Engineer: The surface our nanobody covers is a run of largely acidic strands and neighbouring loops on a Rieske domain-containing protein from Pseudomonadota. Numbering is sequential along each chain, with no antibody scheme.

Target: MAWIKVCPADALTASTFRVVENDDGDEILVARVGDEIYAVANECSHDRRGFEGGCIEDGQIVCPRHGARFCLKTGEVKAPPAYVDIEVYPVRIEDQWIEVEEEPL

Starting nanobody: EVQLVESGGGLVKPGGSLRLSCAASGFTVSDYAMAWFRQAPGKEREFVSKINRRGRTEYADSVKGRFTISRDNAKNSLYLQMNSLRAEDTAVYYCARYDRTDLQTPNIWGQGTLVTVSS

Predicted structure:
């Protein structure tokens, strides 16, 4: 499977995220929570829009528009108004770069 | 050379409409997420609208329902249809293109086109 080079591992600071795009044009949100890095679809399942302007709380990405919450580790929906989980992407650190796989788990 | 050239700005009365165009050269518009930003006098440049490679659109709350982003792949151009214009829409409007590895901050910008909404 193809891997997308996101950024150097030290460039993604705690409780921040970056959005990248795979070869198919799907948006992937890549976030650091403590020492862990997670990647999920950058699409809130409530309104089908990205999480830009949102924040990370308690290991969850919070949608800025209506407060839907998703677990960054599992993609599981944690708060309304969303009711559908979002996709999770494999993440690795390779040669000190954060990389995400083109396709979801 | 990658370039974005905006046009279609001008003076319009409140409640009026205006269509901005952005001619792209050096790349195909359908291969990148693209956006419109604006900068009013004395303010920071702010996001207006984005369209991604799959056609998903995003809008700032202040323009939602009034503005429509679109692109025409045959003309290699991005458009912003602005309806129900208000005085607070007065700004220089910029066409922008994102890189695939950073969809939060555009890396290619046009020079801008001025929109003035005034009685």
């Amino acid at each position: 499977m193809a891997w997308i080079k996101v950024c150097p591992a030290d460039a993604l600071t705690a409780s921040t995220f970056r959005v990248v795009e795979n070869d198919d044009g799907d948006e992937i949100l890549v976030a650091r929570v403590g020492d862990e890095i997670y990647a999920v679809a950058n699409e809130c399942s409530h309104d089908r829009r990205g999480f830009e302007g949102g924040c990370i709380e308690d290991g969850q990405i919070v949608c800025p528009r209506h407060g839907a919450r998703f677990c960054l580790k599992t993609g599981e929906v944690k708060a309304p108004p969303a009711y559908v989980d979002i996709e999770v992407y494999p993440v690795r650190i390779e040669d000190q770069w954060i990389e995400v796989e083109e396709e979801p788990l | 050379e990658v370039q974005l050239v905006e046009s279609g700005g001008g003076l319009v009365k409140p409640g009026g409409s205006l269509r901005l165009s952005c001619a792209a050269s050096g790349f195909t518009v359908s291969d990148y997420a693209m956006a419109w930003f604006r900068q009013a006098p004395g303010k920071e440049r702010e996001f207006v609208s984005k369209i991604n490679r799959r056609g998903r659109t995003e809008y700032a709350d202040s323009v939602k329902g009034r503005f429509t982003i679109s692109r025409d792949n045959a003309k290699n151009s991005l458009y912003l249809q602005m309806n129900s214009l208000r005085a607070e829409d007065t700004a220089v409007y910029y066409c922008a293109r994102y890189d695939r590895t950073d969809l939060q901050t555009p890396n290619i910008w046009g020079q801008g086109t001025l929109v003035t909404v005034s009685s």

Analyst: The binder meets it mainly through CDR2 and CDR3. Each round alters the baseline, the best binder so far. All structures and binding effects here are computed estimates awaiting experimental confirmation.

Engineer: Binder Asn52, in CDR2, hydrogen-bonds to target Glu27. Does binding go down after Asn52Tyr?

Analyst: Yes, predicted binding drops sharply. No reliable pose emerges; the ring may be too bulky for this small polar site.

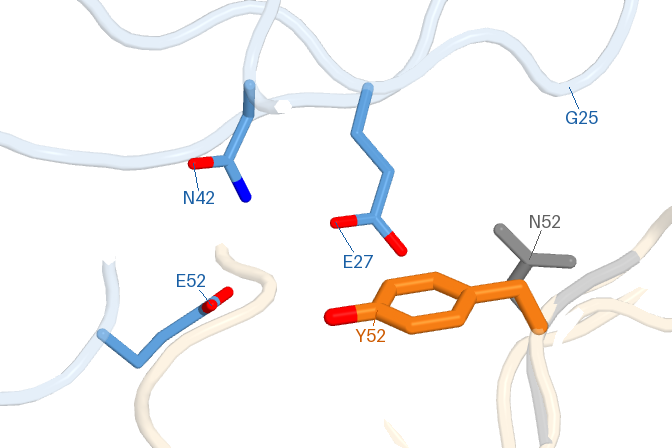
Asn52Tyr is overlaid on the baseline pose near target Gly25 and Glu27, with the old side chain gray, the new orange and target residues blue. In every panel, a dashed line is a polar contact in that particular model; the text counts only contacts that most of the models share.

Engineer: In CDR3, Gln104 hydrogen-bonds to target Val19's backbone, while Asn107 has no lasting contact. Does Gln104Ile with Asn107Asp favour or disfavour binding?

Analyst: Neither, by prediction, so the baseline stays. Ile104 rests against target Phe17, Arg18 and Val19, and Asp107 remains unengaged. The new packing may offset the lost hydrogen bond.

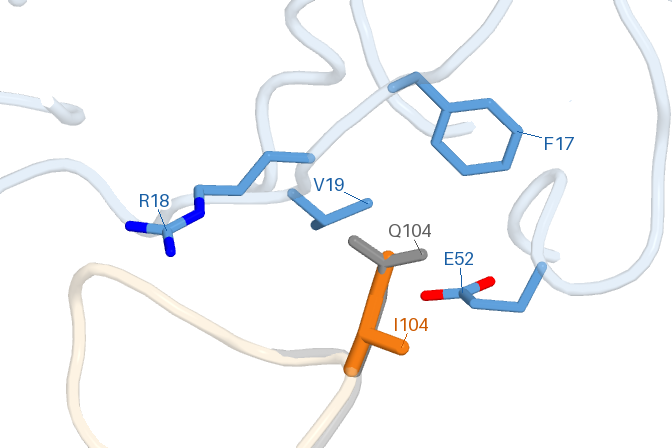
Gln104Ile is shown with target Phe17, Arg18 and Val19.

Engineer: CDR2's Arg54 touches target Gly25 and salt-bridges to Asp26. CDR3's Leu103 pairs backbones with target Val19 and lies against Val19, Val20, Glu21 and Glu27. Gain, loss or no change from Arg54Ser with Leu103Pro?

Analyst: A large predicted loss, with the placement uncertain. Serine cannot form the salt bridge and proline has no backbone NH for strand pairing, so either could be responsible.

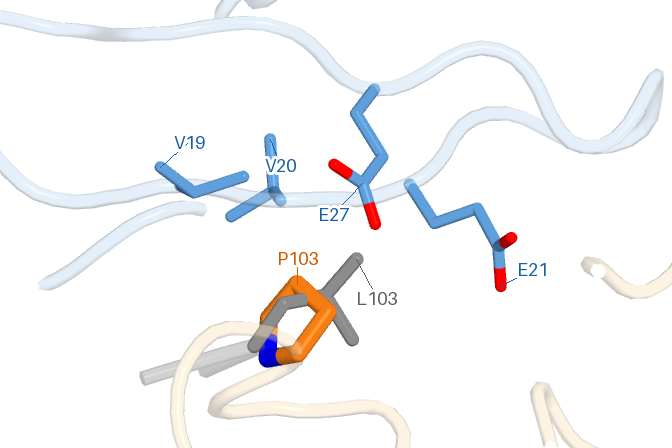
Leu103Pro is shown with target Val19, Val20, Glu21 and Glu27.

Engineer: CDR3's Thr101 makes a backbone hydrogen bond to target Arg18. How does Thr101Ile compare with the baseline?

Analyst: It is predicted to underperform badly, and has no dependable pose. A backbone bond alone doesn't explain this; perhaps threonine's hydroxyl helps shape the loop.

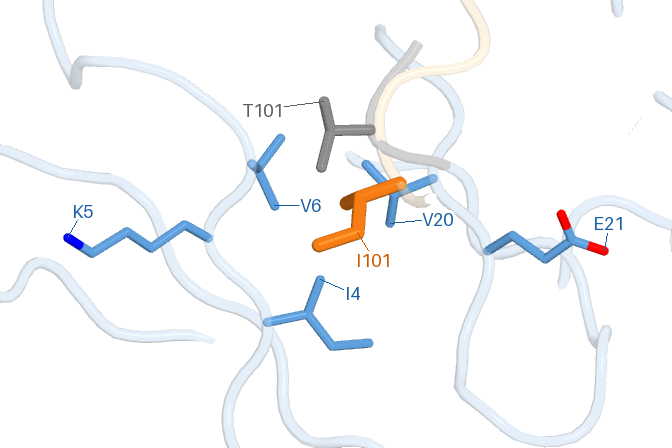
Thr101Ile is shown with target Ile4, Lys5, Val6 and Val20.

Engineer: CDR2's Arg53 salt-bridges to target Glu21, touches Gly25 and hydrogen-bonds to the Asn22 and Asp23 backbones. CDR3's Asp102 only grazes target Arg18 and Val19. Would you label Arg53Leu with Asp102Ser gain, loss or neutral?

Analyst: Loss, and a large one in the prediction. The new contacts are unclear. Losing arginine's polar bonds seems the likelier cause, though Asp102Ser may contribute.

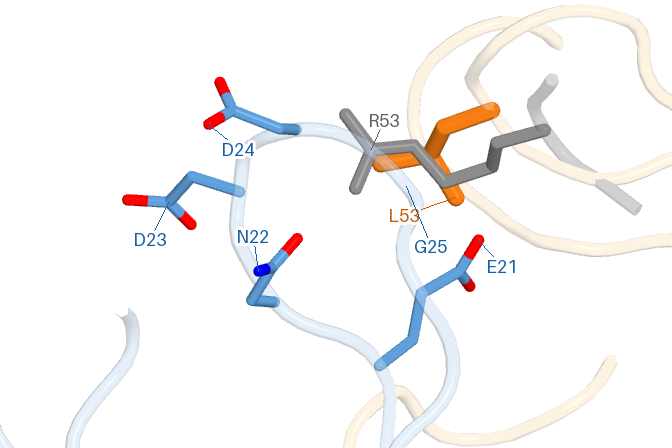
Arg53Leu is shown with target Glu21 through Gly25.

Engineer: Return to binder Gln104 and its bond to target Val19's backbone. Does binding fall with Gln104Glu?

Analyst: Yes, computed binding falls steeply, leaving no trustworthy pose. Glutamate is similar in size but cannot donate a hydrogen bond, and its charge probably suits this acidic surface poorly.

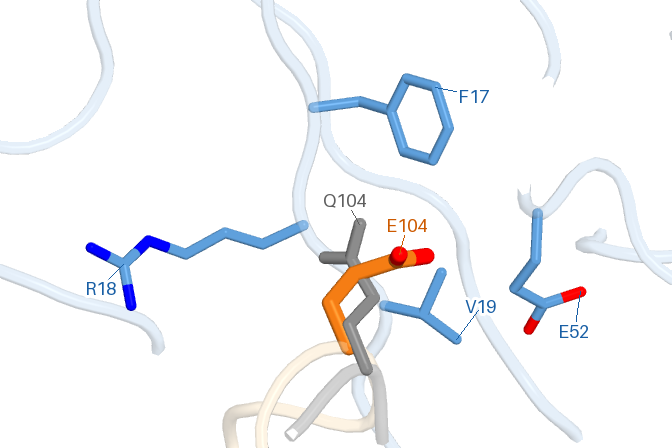
Gln104Glu is shown with target Phe17, Arg18, Val19 and Glu52.

Engineer: CDR2's Arg56 salt-bridges to target Glu27 and Glu43, bonds to Asn42's backbone and leans on Arg49. Binder Asn52 shares that Glu27. Does Asn52Glu with Arg56Tyr favour binding?

Analyst: The pair disfavours modelled binding. The geometry is unresolved, but removing a positive charge and adding a negative one near target Glu27 plausibly hurts.

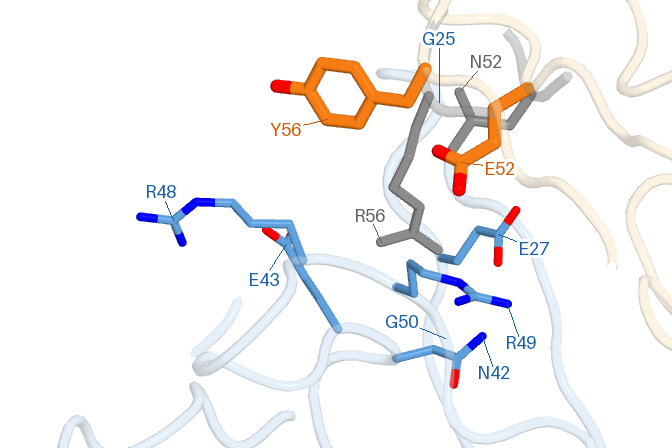
Asn52Glu and Arg56Tyr are shown with target Glu27, Asn42, Glu43 and Arg49.

Engineer: Arg56Ser with Gln104Tyr replaces that same bridging arginine and the glutamine bonded to target Val19. Gain, loss or no change?

Analyst: A heavy predicted loss, without a settled pose. The missing salt bridges may explain it, but this round cannot separate them from the tyrosine's bulk.

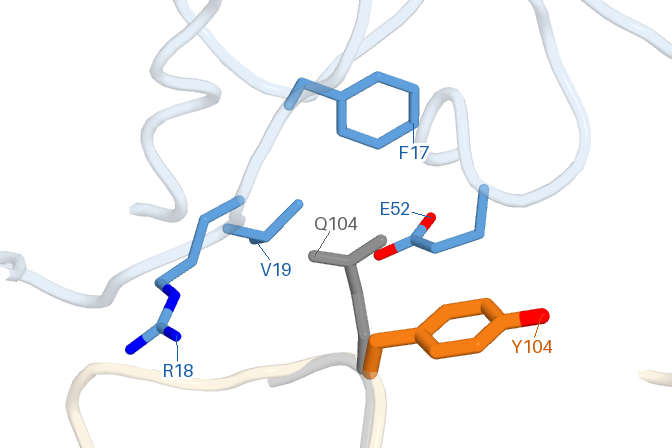
Gln104Tyr is overlaid on the baseline pose near target Phe17, Arg18 and Val19.

Engineer: CDR2's Glu58 touches target Arg49, bonds to Gly50's backbone and sits near the like-charged Glu52. Binder Arg53 pairs with target Glu21. Evaluate Arg53Glu with Glu58Gln against the baseline.

Analyst: It is expected to do far worse, and cannot be placed reliably. Reversing the charge at binder position 53 probably repels target Glu21; the effect of Glu58Gln alone is unknown.

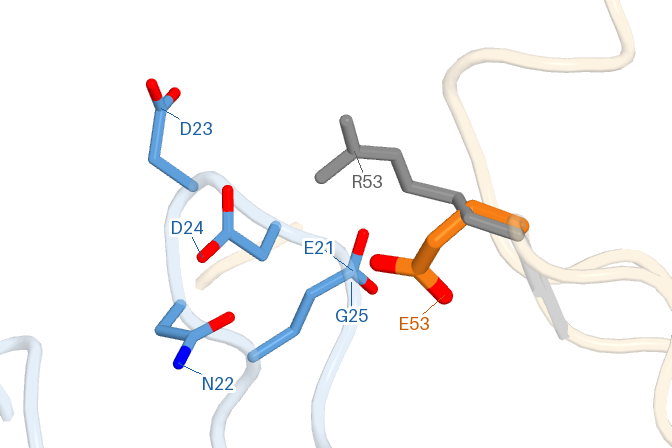
Arg53Glu is overlaid on the baseline pose near target Glu21 through Gly25.

Engineer: Arg53Asn alone changes the binder's contact with the target turn from Glu21 to Gly25. Which label does it get?

Analyst: A predicted loss. Its contacts are uncertain, but a short, neutral side chain probably lacks the reach and charge that suit this acidic turn.

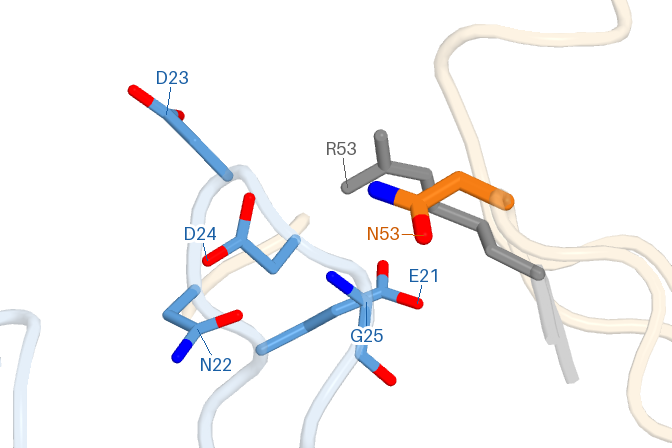
Arg53Asn is shown with target Glu21 through Gly25.

Engineer: Consider binder Thr101 again, with its backbone bond to target Arg18. Does Thr101Val lower binding?

Analyst: Yes, predicted binding is much lower, with no clear pose. Valine nearly matches threonine's shape, which suggests the hydroxyl matters more than size.

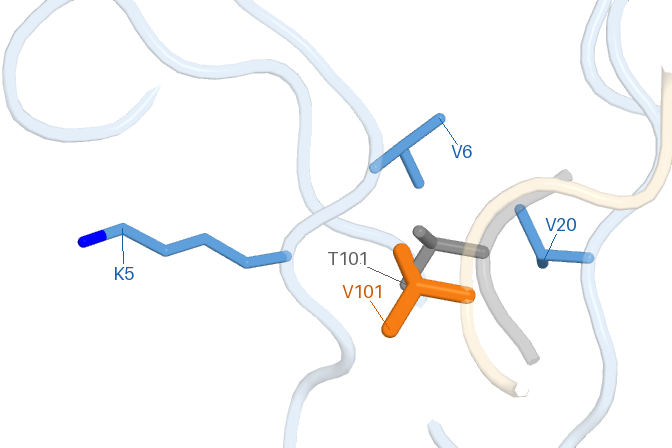
Thr101Val is overlaid on the baseline pose near target Lys5, Val6 and Val20.

Engineer: Binder Asn52 and Arg56 both hold target Glu27. Is Asn52Lys with Arg56Tyr favourable or unfavourable?

Analyst: Unfavourable for computed binding, and the arrangement is in doubt. Lysine keeps the net charge but apparently cannot stand in for the original bonds. Either substitution could be at fault.

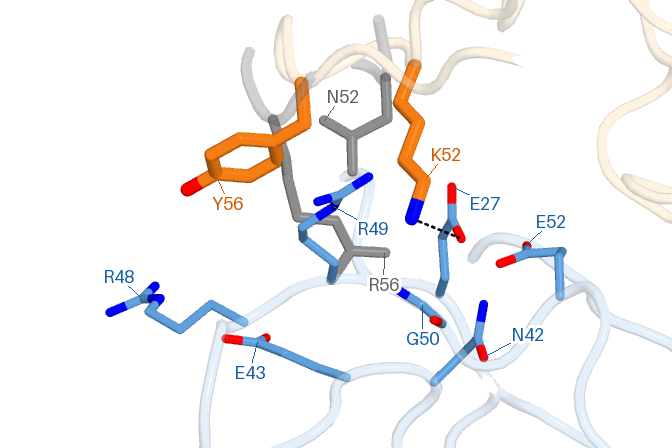
Asn52Lys and Arg56Tyr are shown with target Glu27, Asn42, Glu43 and Glu52.

Engineer: CDR3's Arg100 touches target Glu21, pairs backbones with it and salt-bridges to Asp23. Binder Arg53 salt-bridges to that same Glu21. Gain, loss or no change from Arg53Lys with Arg100Tyr?

Analyst: A predicted gain, and both enter the baseline. Lys53 makes a backbone hydrogen bond to target Glu21, lies along Glu21, Asp23 and Gly25, and keeps the bonds to the Asn22 and Asp23 backbones. Tyr100 retains the backbone pairing and meets target Ile4. Both salt bridges go, so a snugger fit or the new hydrophobic contact may outweigh them. Neither substitution can take sole credit.

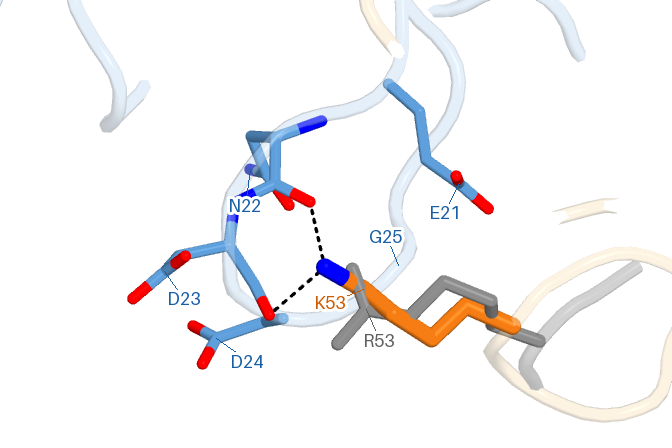
Arg53Lys is shown with target Glu21 through Gly25.

Engineer: Binder Glu58 now salt-bridges to target Arg49 and still bonds to Gly50's backbone. How does Glu58Trp fare against this baseline?

Analyst: It is predicted to fall far short, with no convincing pose. Losing the salt bridge and adding a large ring probably cost more than relief from target Glu52's charge returns.

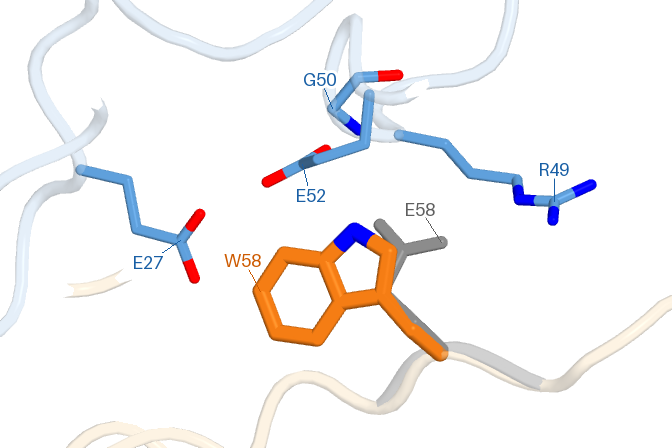
Glu58Trp is overlaid on the baseline pose near target Arg49, Gly50 and Glu52.

Engineer: Binder Thr101 still has its backbone bond to target Arg18. Label Thr101Leu gain, loss or neutral.

Analyst: A large computed loss, with contacts undetermined. Leucine branches differently from isoleucine and valine yet fares similarly, again pointing to the missing hydroxyl.

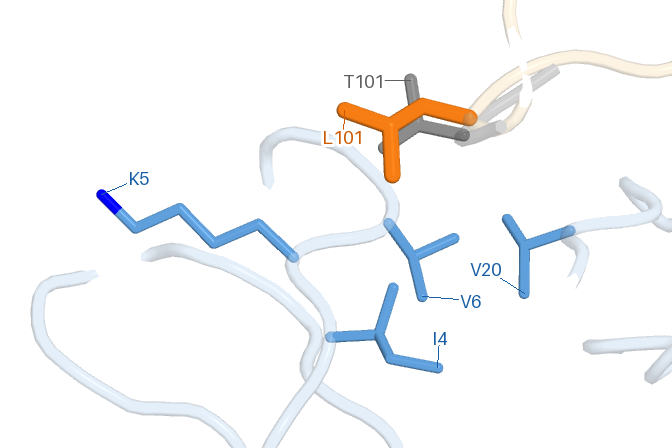
Thr101Leu is shown with target Ile4, Lys5, Val6 and Val20.

Engineer: Binder Lys53 holds the target's acidic turn, while Leu103 pairs backbones with target Val19 and touches Val19, Glu21 and Glu27. Does binding go down after Lys53Phe with Leu103Ile?

Analyst: Yes, modelled binding goes far down, and the pose is unreliable. Phenylalanine cannot make lysine's side-chain hydrogen bonds, and isoleucine's branching may disturb the fit. Their shares can't be separated.

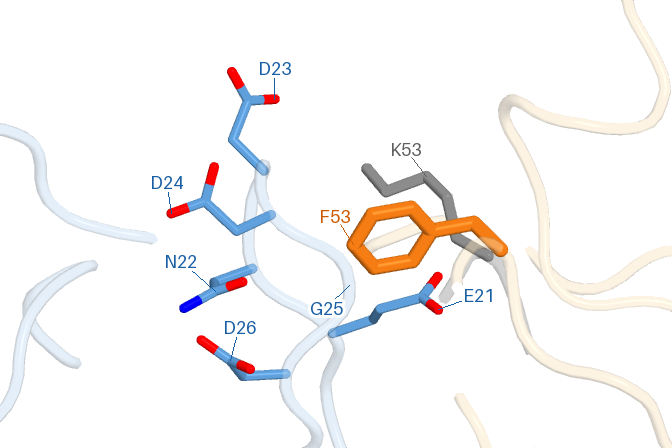
Lys53Phe is overlaid on the baseline pose near target Glu21 through Asp26.

Engineer: CDR2's Lys50 salt-bridges to target Glu27 and Glu52. Does Lys50Asn favour or disfavour binding?

Analyst: It strongly disfavours predicted binding. No firm placement emerges, but those neighbouring acids probably need a positive partner.

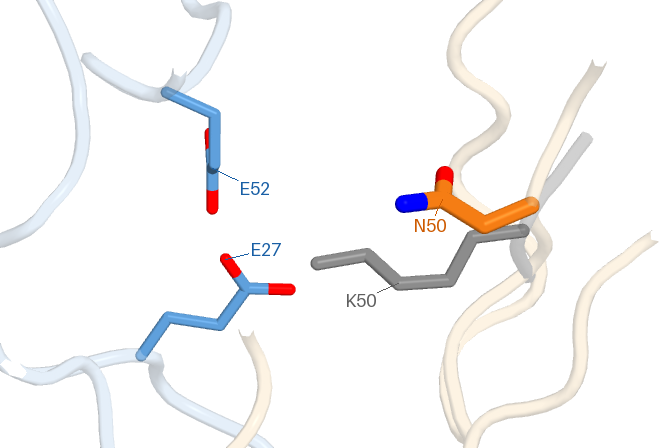
Lys50Asn is shown with target Glu27 and Glu52.

Engineer: Binder Gln104 touches target Val19 and bonds to its backbone. Gain, loss or no change from Gln104Met?

Analyst: A predicted gain, which joins the baseline. Met104 gives up the hydrogen bond and settles against target Phe17, Arg18 and Val19. Isoleucine reaches the same residues without a gain, so methionine's flexibility may give a better fit. However, the isoleucine comes with Asn107Asp on an earlier baseline, so the comparison is imperfect.

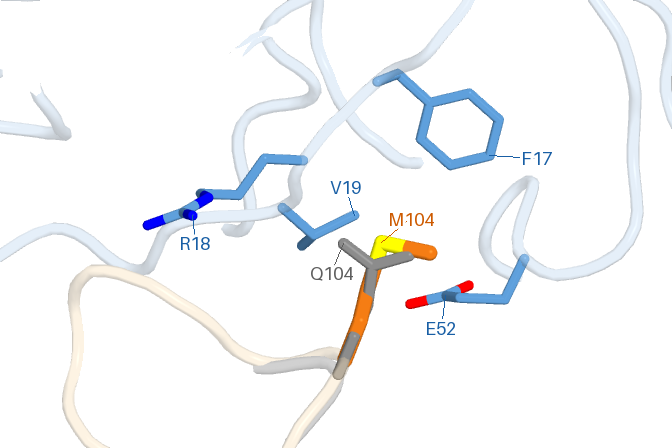
Gln104Met is shown with target Phe17, Arg18 and Val19.

Engineer: Which design comes out best overall?

Analyst: The one carrying Arg53Lys, Arg100Tyr and Gln104Met. It is predicted to be far better than the start, with moderate confidence in its interface.

Final nanobody: EVQLVESGGGLVKPGGSLRLSCAASGFTVSDYAMAWFRQAPGKEREFVSKINKRGRTEYADSVKGRFTISRDNAKNSLYLQMNSLRAEDTAVYYCARYDYTDLMTPNIWGQGTLVTVSS

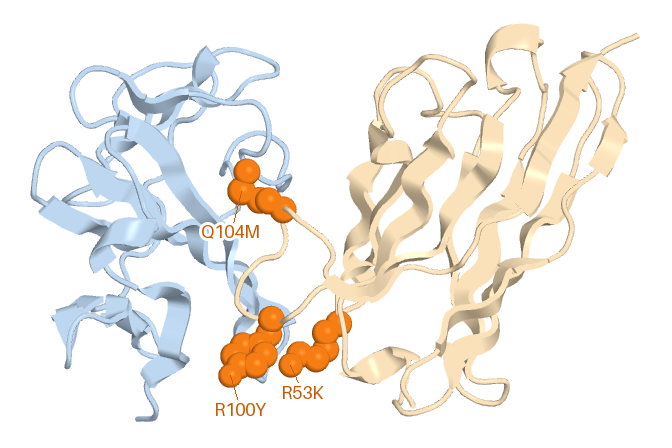
The final complex shows the target in pale blue and the binder in pale orange, with the Arg53Lys, Arg100Tyr and Gln104Met side chains as orange spheres.

Engineer: So what does this target want from a binder?

Analyst: The predictions favour a polar, mostly positive CDR2. Binder Lys50, a compact Asn52 and Arg56 converge on target Glu27, with the lysine also reaching target Glu52 and the arginine target Glu43. Binder position 53 suits a long, positive side chain against the acidic turn. Binder Arg54 pairs with target Asp26, and binder Glu58 with target Arg49.

In CDR3, they favour backbone pairing from positions 100 and 103 to target Glu21 and Val19, with threonine kept at 101 and leucine at 103. Hydrophobic contacts flank this stretch: binder Tyr100 on target Ile4, and a flexible Met104 on target Phe17 through Val19.

They argue against removing the charges at binder positions 50, 53 or 58, putting large rings at 52 or 58, making 101 purely hydrophobic, or placing an acid at 104. Replacing binder Arg54, Arg56 or Leu103 also looks risky, though that evidence comes only from paired substitutions.